Designing a nanobody against a cysteine methyltransferase

The target is a cysteine methyltransferase from Gammaproteobacteria.

Target sequence: MKHDDQLRIYSVLNAIPSGLVTSYGCVATLAQLPRGARQVGRLLSQLPAETTLPWHRVLRADGAIAFPQNSPSYRRQLQQLESEGVTVTQGRVDLSEFGWKG

Starting nanobody, numbered sequentially rather than by an antibody scheme: QVQLVESGGALVQPGGSLRLSCAASGFPVSIASSRWYRQAPGKEREWVAGMQKRDGKTSYEDSVKGRFTISRDDARNTVYLQMNSLKPEDTAVYYCNVPRGDLYWGQGTQVTVSS

Structure prediction before any mutation:
């Protein structure tokens, strides 16, 4: 992944408001990476544990949290979303309601 | 055009009650989840309570559970926050909010809990 692509992805992440969410595909589109959803997911998975980037606001296209429900990453994402007023039901957020359109 | 106007904030003694109102225009409140946030001096805005559009289920931040109740009056296009057993730490500007592709905020209403 090119350095400029990473910077654009970080800028998109920082623009997602607290209390809204988006998908990996929408982040890729806003970062000018057509069909780049998997690249976004790979980049976010490589972020250090202490990151301040709001990776928790990014979900799969169907609104699902991308981590296994028994994993620490799932629990952390769930807690952060709920603390921002985003409803999570059985691992899924309703994107028609909480989706950010950029 | 979406507009939200909060009202009902006041100075109250600890243990008192207030009902905040959020009058909405430009959309029916029944088609969106409604949320209340608050911002205390020197702190970031934080979520307090929410009501889901689909089934009206409510949720609350832990420190307000059992004391605050969110509700909605579709005929008046208004969202409410009933606040009981108020504590000094509830002092903040209260904002209502709906998520509709972006976030919409009003000017807020000041609640002050002091003896």
């Amino acid at each position: 992944m090119k350095h400029d692509d990473q910077l654009r992805i970080y800028s998109v992440l920082n623009a997602i408001p607290s209390g809204l969410v988006t998908s990996y595909g929408c982040v890729a589109t806003l970062a000018q990476l057509p069909r780049g959803a998997r690249q976004v997911g790979r980049l976010l998975s490589q972020l250090p544990a202490e990151t301040t980037l709001p990776w928790h606001r990014v979900l799969r296209a169907d609104g699902a949290i991308a981590f296994p429900q028994n994993s620490p990453s799932y629990r952390r994402q769930l807690q952060q979303l709920e603390s921002e007023g985003v409803t999570v039901t059985q691992g899924r957020v309703d994107l028609s309601e909480f989706g950010w359109k950029g | 055009q979406v507009q939200l106007v909060e009202s009902g904030g006041a100075l109250v003694q600890p243990g008192g009650s207030l009902r905040l109102s959020c009058a909405a225009s430009g959309f029916p409140v029944s088609i969106a989840s409604s949320r209340w946030y608050r911002q205390a001096p020197g702190k970031e805005r934080e979520w307090v309570a929410g009501m889901q559009k689909r089934d009206g289920k409510t949720s609350y931040e832990d420190s307000v559970k059992g004391r605050f109740t969110i509700s909605r009056d579709d005929a008046r296009n208004t969202v409410y926050l009933q606040m009981n057993s108020l504590k000094p730490e509830d002092t903040a500007v209260y904002y209502c909010n709906v998520p509709r592709g972006d976030l919409y905020w009003g000017q807020g209403t000041q609640v002050t809990v002091s003896s």

All structures here are predicted, and every binding outcome is computed from them rather than measured.

1. Q: What does K53S do in the binder's CDR2? A: The modelled interface deteriorates. Lys53 rests against target Glu97, and with serine the nanobody cannot be placed reliably. Losing that long side chain's contact may be the cost in this sequence context. The starting nanobody remains the working design.

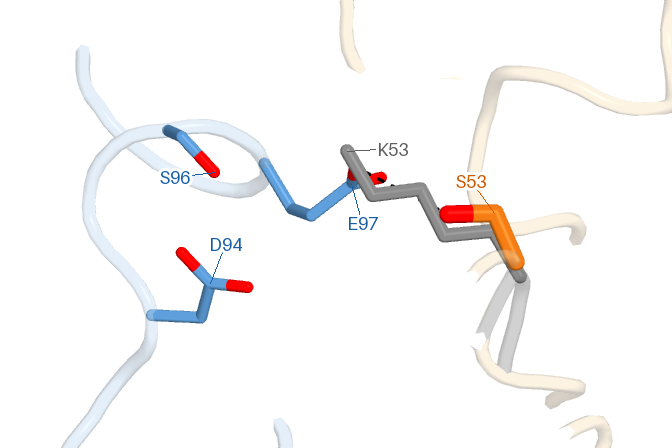
K53S, with the old side chain in gray, the new one in orange and target Asp94, Ser96 and Glu97 in blue. Each close-up shows one of several predicted models, with close polar atoms joined by dashes; the discussion ignores those that don't recur across predictions.

2. Q: How does R35N/K53R/R54E fare? A: It is a much poorer predicted binder, with no dependable placement, and is dropped. In CDR1, Arg35 hydrogen-bonds to the backbone of target Gly19 and Gly85, which asparagine may be too short to reach. Binder Lys53 touches target Glu97, while binder Arg54 has no consistent partner. Any of the three changes could contribute.

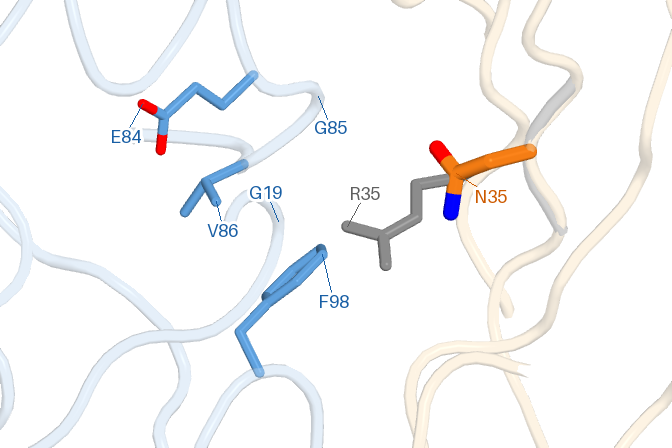
R35N overlaid on the earlier pose, near target Gly19, Gly85 and Phe98.

3. Q: What follows from D102M/L103W in CDR3? A: The modelled interface deteriorates, so neither change stays. Binder Leu103 makes a hydrophobic contact with target Leu20, which binder Asp102 only grazes. Tryptophan may fit there less well than leucine, but the candidate's position is uncertain and the methionine could also matter.

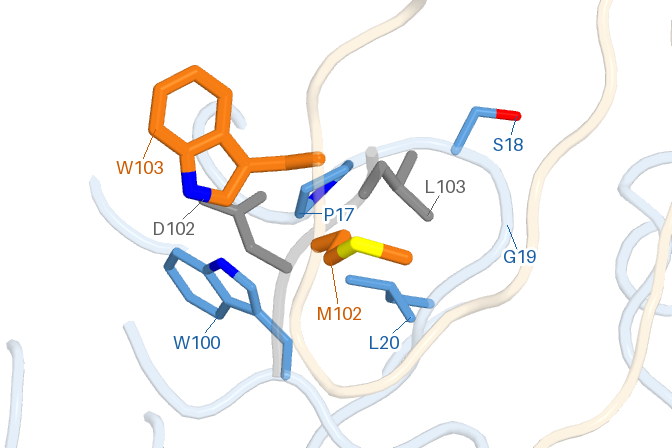
D102M/L103W overlaid on the earlier pose, near target Pro17, Leu20 and Trp100.

4. Q: What is the effect of S33R in CDR1? A: The candidate is a far poorer predicted binder and is set aside. Binder Ser33 hydrogen-bonds to target Glu97 through both backbone and side chain. Arginine would complement the glutamate's charge, yet no convincing complex emerges, which suggests too little room for it.

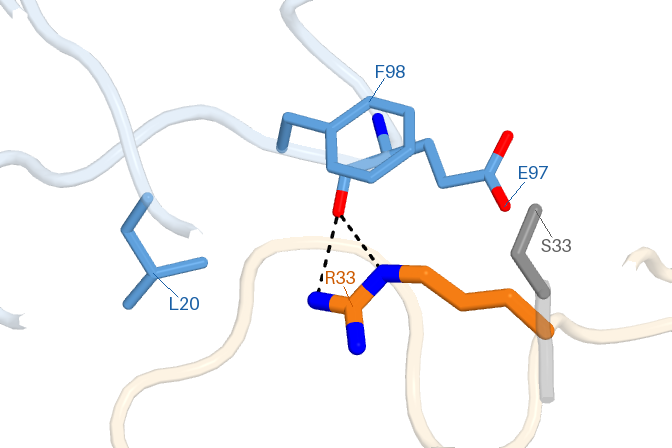
S33R with target Leu20, Glu97 and Phe98.

5. Q: How does S33T/R35D/L103Y compare with the working design? A: The modelled interface deteriorates sharply, and the working design stands. The replaced residues respectively contact target Glu97, the Gly19 and Gly85 backbone, and Leu20; their replacements yield no reliable pose. Aspartate's side chain cannot donate arginine's hydrogen bonds, a plausible cause that this candidate does not isolate.

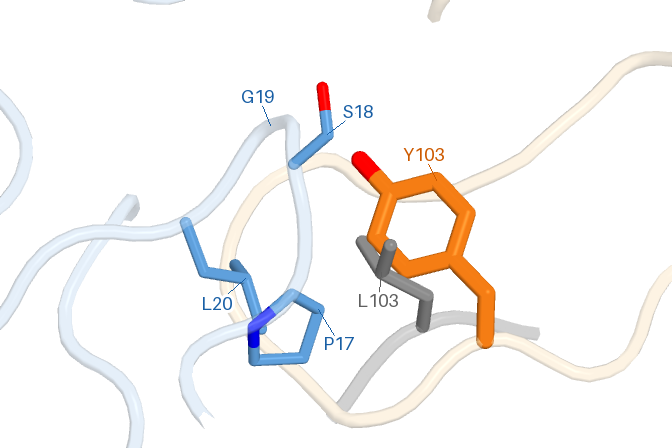
L103Y overlaid on the earlier pose, beside target Pro17 through Leu20.

6. Q: What happens with G101L in CDR3? A: A much poorer predicted binder results, so glycine stays. Binder Gly101 shares a backbone-to-backbone hydrogen bond with target Lys101, whereas the leucine version finds no settled position. That close approach may depend on glycine's small size or flexibility.

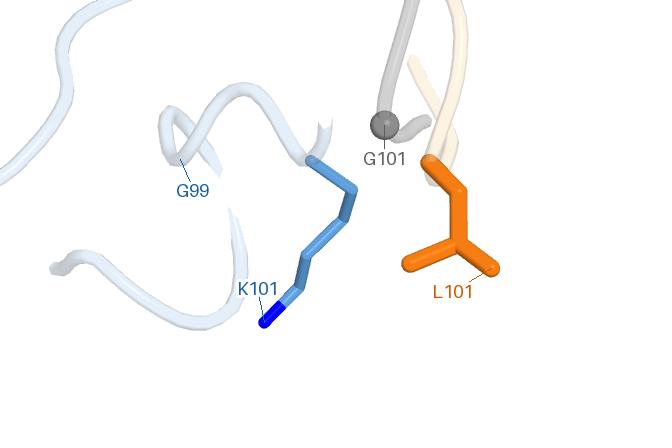
G101L overlaid on the earlier pose, near target Gly99 and Lys101.

7. Q: What does S33A/Q52L do? A: The modelled interface improves greatly, and this becomes the working design. Binder Ala33 gives up serine's hydrogen bonds to target Glu97 and sits against target Phe98. Where binder Gln52 met only target Thr87, Leu52 also reaches Glu97 and Phe98. Nearby, binder Lys53 gains packing and a hydrogen bond at target Ser96, plus a backbone hydrogen bond to Glu97. Covering the phenylalanine ring with nonpolar side chains probably helps, though neither change can be credited alone.

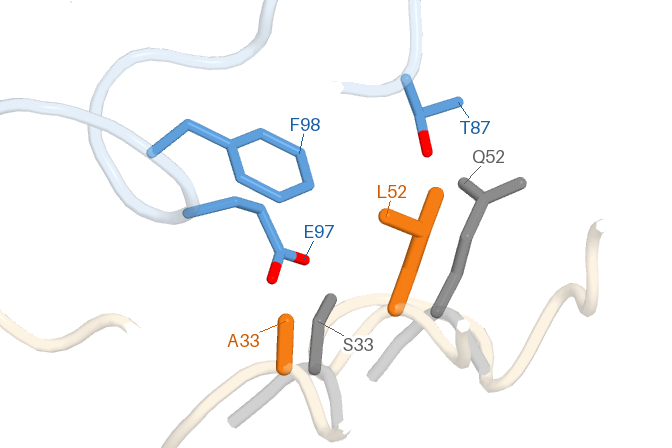
S33A/Q52L with target Thr87, Glu97 and Phe98.

8. Q: Where does A33F/D102G lead? A: To a far poorer predicted binder, which is discarded. Binder Ala33 lies against target Phe98, while binder Asp102 only brushes target Pro17 and Leu20. The candidate has no trustworthy pose. Crowding at position 33 would agree with the arginine result, although glycine might also loosen CDR3.

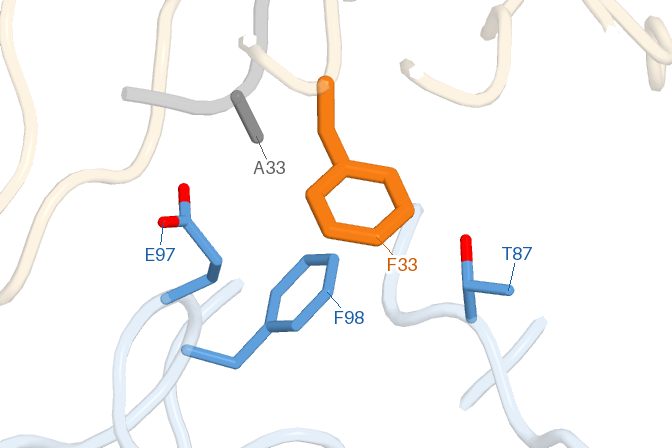
A33F with target Thr87, Glu97 and Phe98.

9. Q: How does the interface respond to A32L/L52K? A: In the model it deteriorates severely, and both changes are dropped. Binder Ala32 has no regular contact, but Leu52 lies across target Thr87, Glu97 and Phe98. A charged lysine may suit this partly nonpolar patch badly, although the new placement is too uncertain to tell.

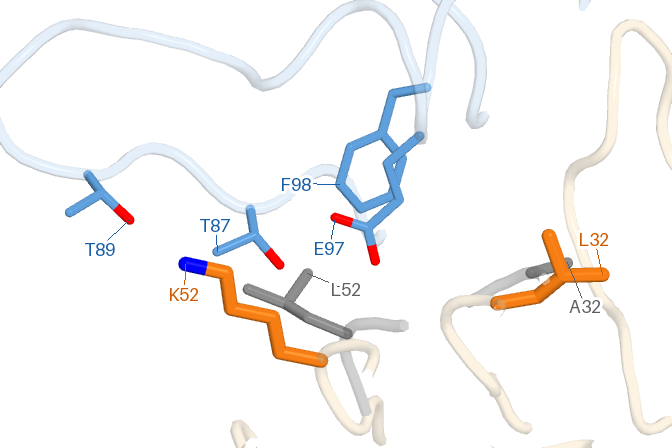
A32L/L52K with target Thr87, Thr89, Glu97 and Phe98.

10. Q: What about R54K in CDR2? A: The candidate is a much poorer predicted binder and is not adopted. In the working design, Arg54 now forms a salt bridge with target Asp94 and a backbone hydrogen bond to target Glu97. Lysine could in principle make both, so the contacts do not explain why a well-defined complex is lost.

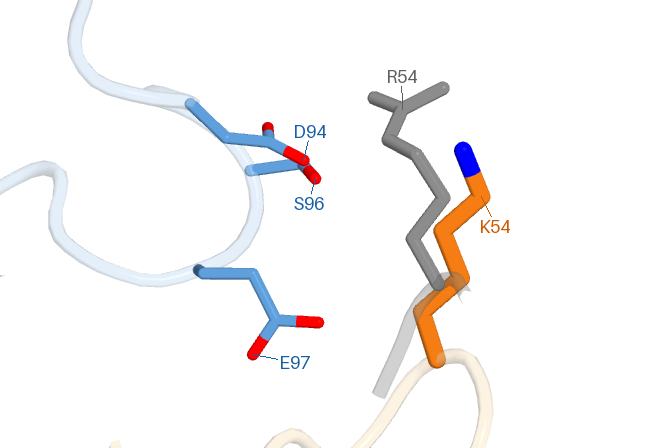
R54K with target Asp94, Ser96 and Glu97.

11. Q: What comes of K53N? A: The modelled interface deteriorates greatly, leaving the working design as it is. Binder Asn53 keeps the backbone hydrogen bond to target Glu97 but loses lysine's bond to the Ser96 backbone and its packing against both residues. Elsewhere, binder Ala33 gains a backbone hydrogen bond to Glu97, while framework Trp47 loses contact with target Glu84. The losses apparently outweigh the gain.

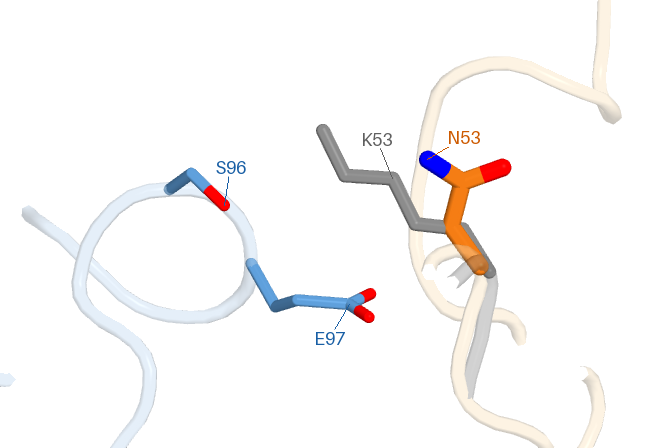
K53N with target Ser96 and Glu97.

12. Q: How does A32L/R35Y perform? A: It is a poorer predicted binder and is not kept. The nanobody docks differently: Leu32, unlike the unengaged alanine, meets target Tyr10, Leu47, Pro48 and Leu53, while binder Tyr35 hydrogen-bonds to the backbone of target Leu7 and Ser11. Arginine's contacts with target Gly19, Gly85 and Phe98 may therefore help anchor the original arrangement.

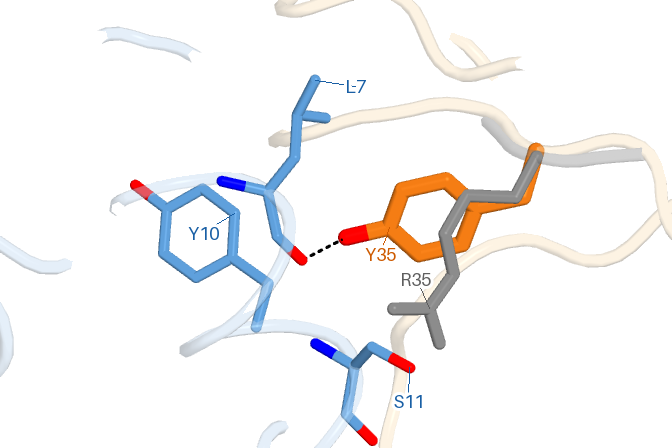
R35Y with the old binder overlaid on the new pose, near target Leu7, Tyr10 and Ser11.

13. Q: What results from L52S/G101Y? A: The modelled interface deteriorates sharply, with no clear binding position, and the pair is rejected. Serine probably cannot cover target Thr87, Glu97 and Phe98 as binder Leu52 does. Tyrosine may also disturb the backbone bond between binder Gly101 and target Lys101.

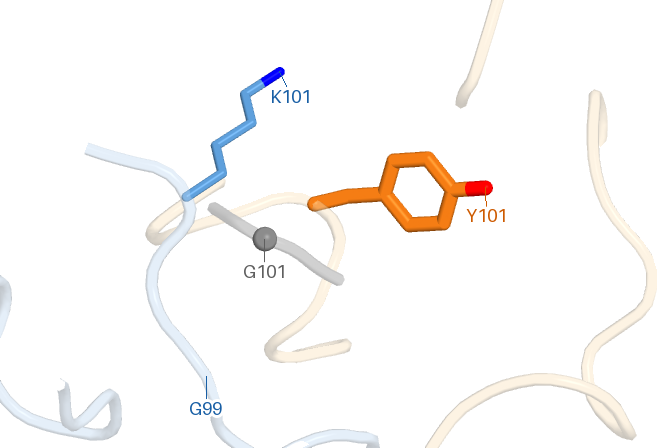
G101Y overlaid on the earlier pose, near target Gly99 and Lys101.

14. Q: What does I31S do in CDR1? A: It gives a better predicted binder and joins the working design. Neither isoleucine nor serine contacts the target consistently, so the contacts leave the gain unexplained. An indirect effect on the loop's shape is possible.

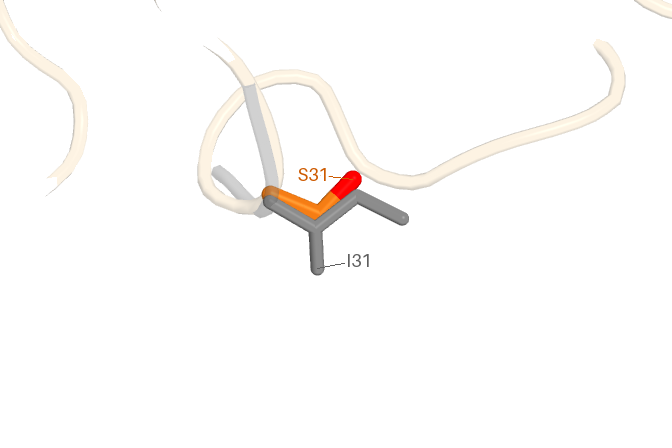
I31S, with no target residue close enough to be drawn.

15. Q: How does K53S/R54K/D102T fare? A: The modelled interface improves, and all three changes are carried forward. Binder Ser53 loses lysine's contacts with target Ser96, but keeps the backbone hydrogen bond to target Glu97 and adds one from its hydroxyl. Binder Lys54 preserves arginine's salt bridge to target Asp94 and backbone bond to Glu97. Binder Thr102 only skims target Leu20, and binder Ala33 gains a backbone bond to Glu97. The richer network around Glu97 may explain the gain. K53S and R54K each did harm alone in earlier working designs, so their effects appear to depend on the surrounding sequence.

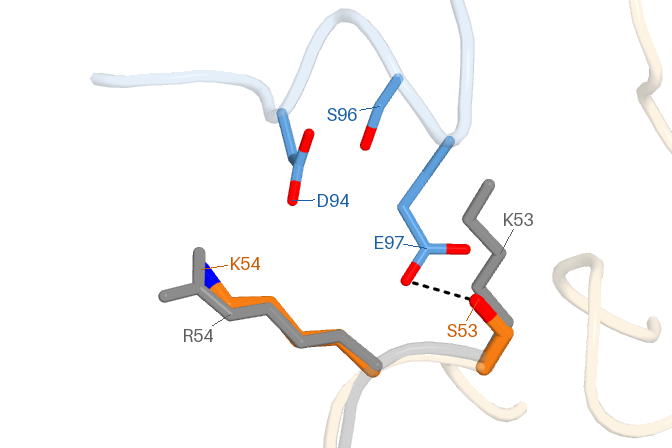
K53S/R54K with target Asp94, Ser96 and Glu97.

16. Q: What is the outcome of A33L/R35K/S59G? A: This is a far poorer predicted binder, lacking a credible pose, and it is dropped. Leucine may crowd the spot where binder Ala33 meets target Glu97 and Phe98. Lysine keeps binder Arg35's charge but may not bridge target Gly19 and Gly85 as the branched guanidinium group does. Binder Ser59 hardly reaches target Thr87, though its replacement cannot be ruled out as a cause.

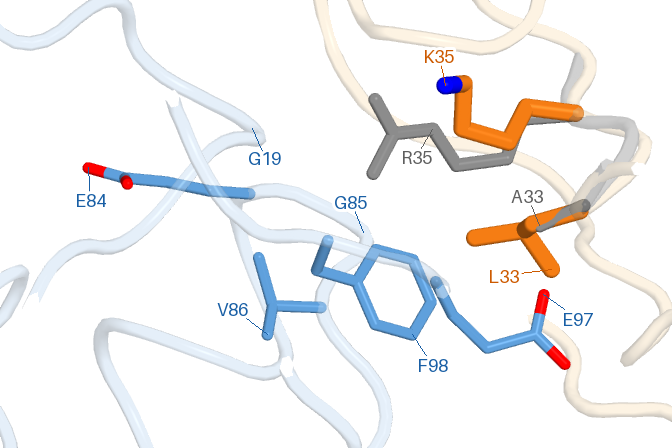
A33L/R35K overlaid on the earlier pose, near target Gly19, Gly85, Glu97 and Phe98.

17. Q: What happens with L103G? A: The modelled interface deteriorates, so leucine is retained. Binder Leu103 nestles against target Pro17 and Leu20, whereas glycine scarcely reaches Leu20. Binder Pro99 picks up contact with Leu20, but binder Gly101 loses its backbone bond to target Lys101. Leucine thus seems both to cover a hydrophobic patch and to position CDR3.

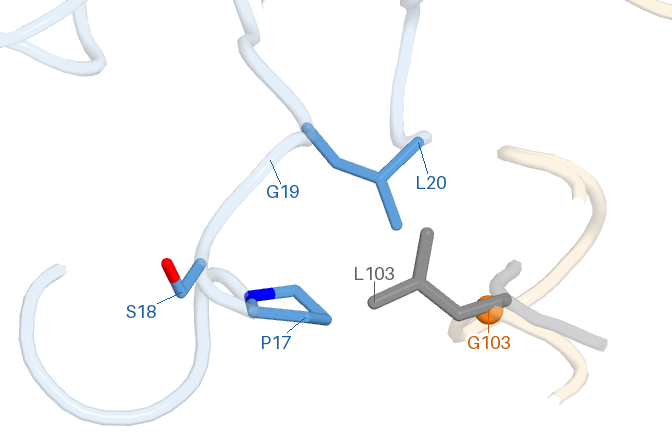
L103G beside target Pro17 through Leu20.

18. Q: How does R35V/G101W compare? A: It is a much poorer predicted binder and is not adopted. Valine's side chain cannot reproduce binder Arg35's hydrogen bonds to target Gly19 and Gly85, and tryptophan may obstruct the backbone approach to target Lys101. No reliable arrangement is found, and either change could be responsible.

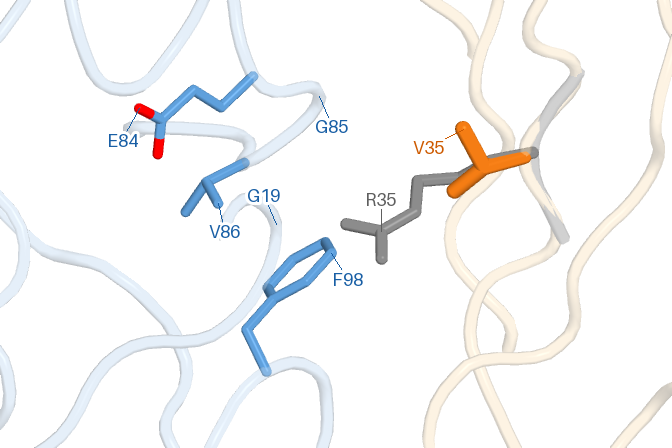
R35V overlaid on the earlier pose, near target Gly19, Gly85 and Phe98.

The best design overall is candidate 15, which carries I31S/S33A/Q52L/K53S/R54K/D102T. It is a far better predicted binder than the starting nanobody, and its interface is modelled with confidence.

Final sequence: QVQLVESGGALVQPGGSLRLSCAASGFPVSSAASRWYRQAPGKEREWVAGMLSKDGKTSYEDSVKGRFTISRDDARNTVYLQMNSLKPEDTAVYYCNVPRGTLYWGQGTQVTVSS

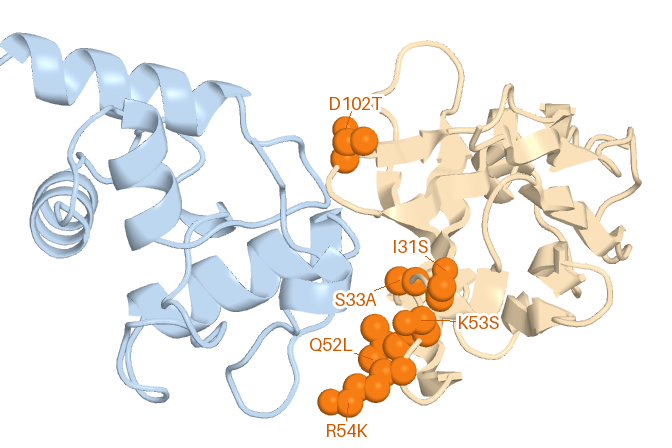
The final complex, with the target in pale blue, the binder in pale orange and the side chains that differ from the start as orange spheres.

The predictions favor a binder that covers target Phe98 with nonpolar side chains and surrounds target Glu97 with hydrogen bonds. Small Ala33 and aliphatic Leu52 supply the cover on the binder's side, alongside Pro99. The binder's backbone at 33, 53 and 54 and its Ser53 hydroxyl supply the bonds, while a positive side chain at 54 pairs with target Asp94. Binder Ser53 and Lys54 are supported only as a set with Thr102, and Ser31 helps without a steady contact.

The predictions also favor keeping binder Arg35 to bridge the backbone of target Gly19 and Gly85. Beside it, framework Tyr37 hydrogen-bonds to the target's Glu84 backbone, and framework Trp47 lies against Glu84 and Gly85, though neither framework residue is varied here. In CDR3, the preference is for Gly101 next to the target's Lys101 backbone and for hydrophobic Leu103 over target Pro17 and Leu20.

The changes to avoid are bulk at binder positions 33 or 101, replacement of Arg35, lysine or serine at 52, and glycine or a large aromatic at 103. Of these, only S33R, G101L and L103G are tested alone; the other warnings are inferred from candidates with several changes.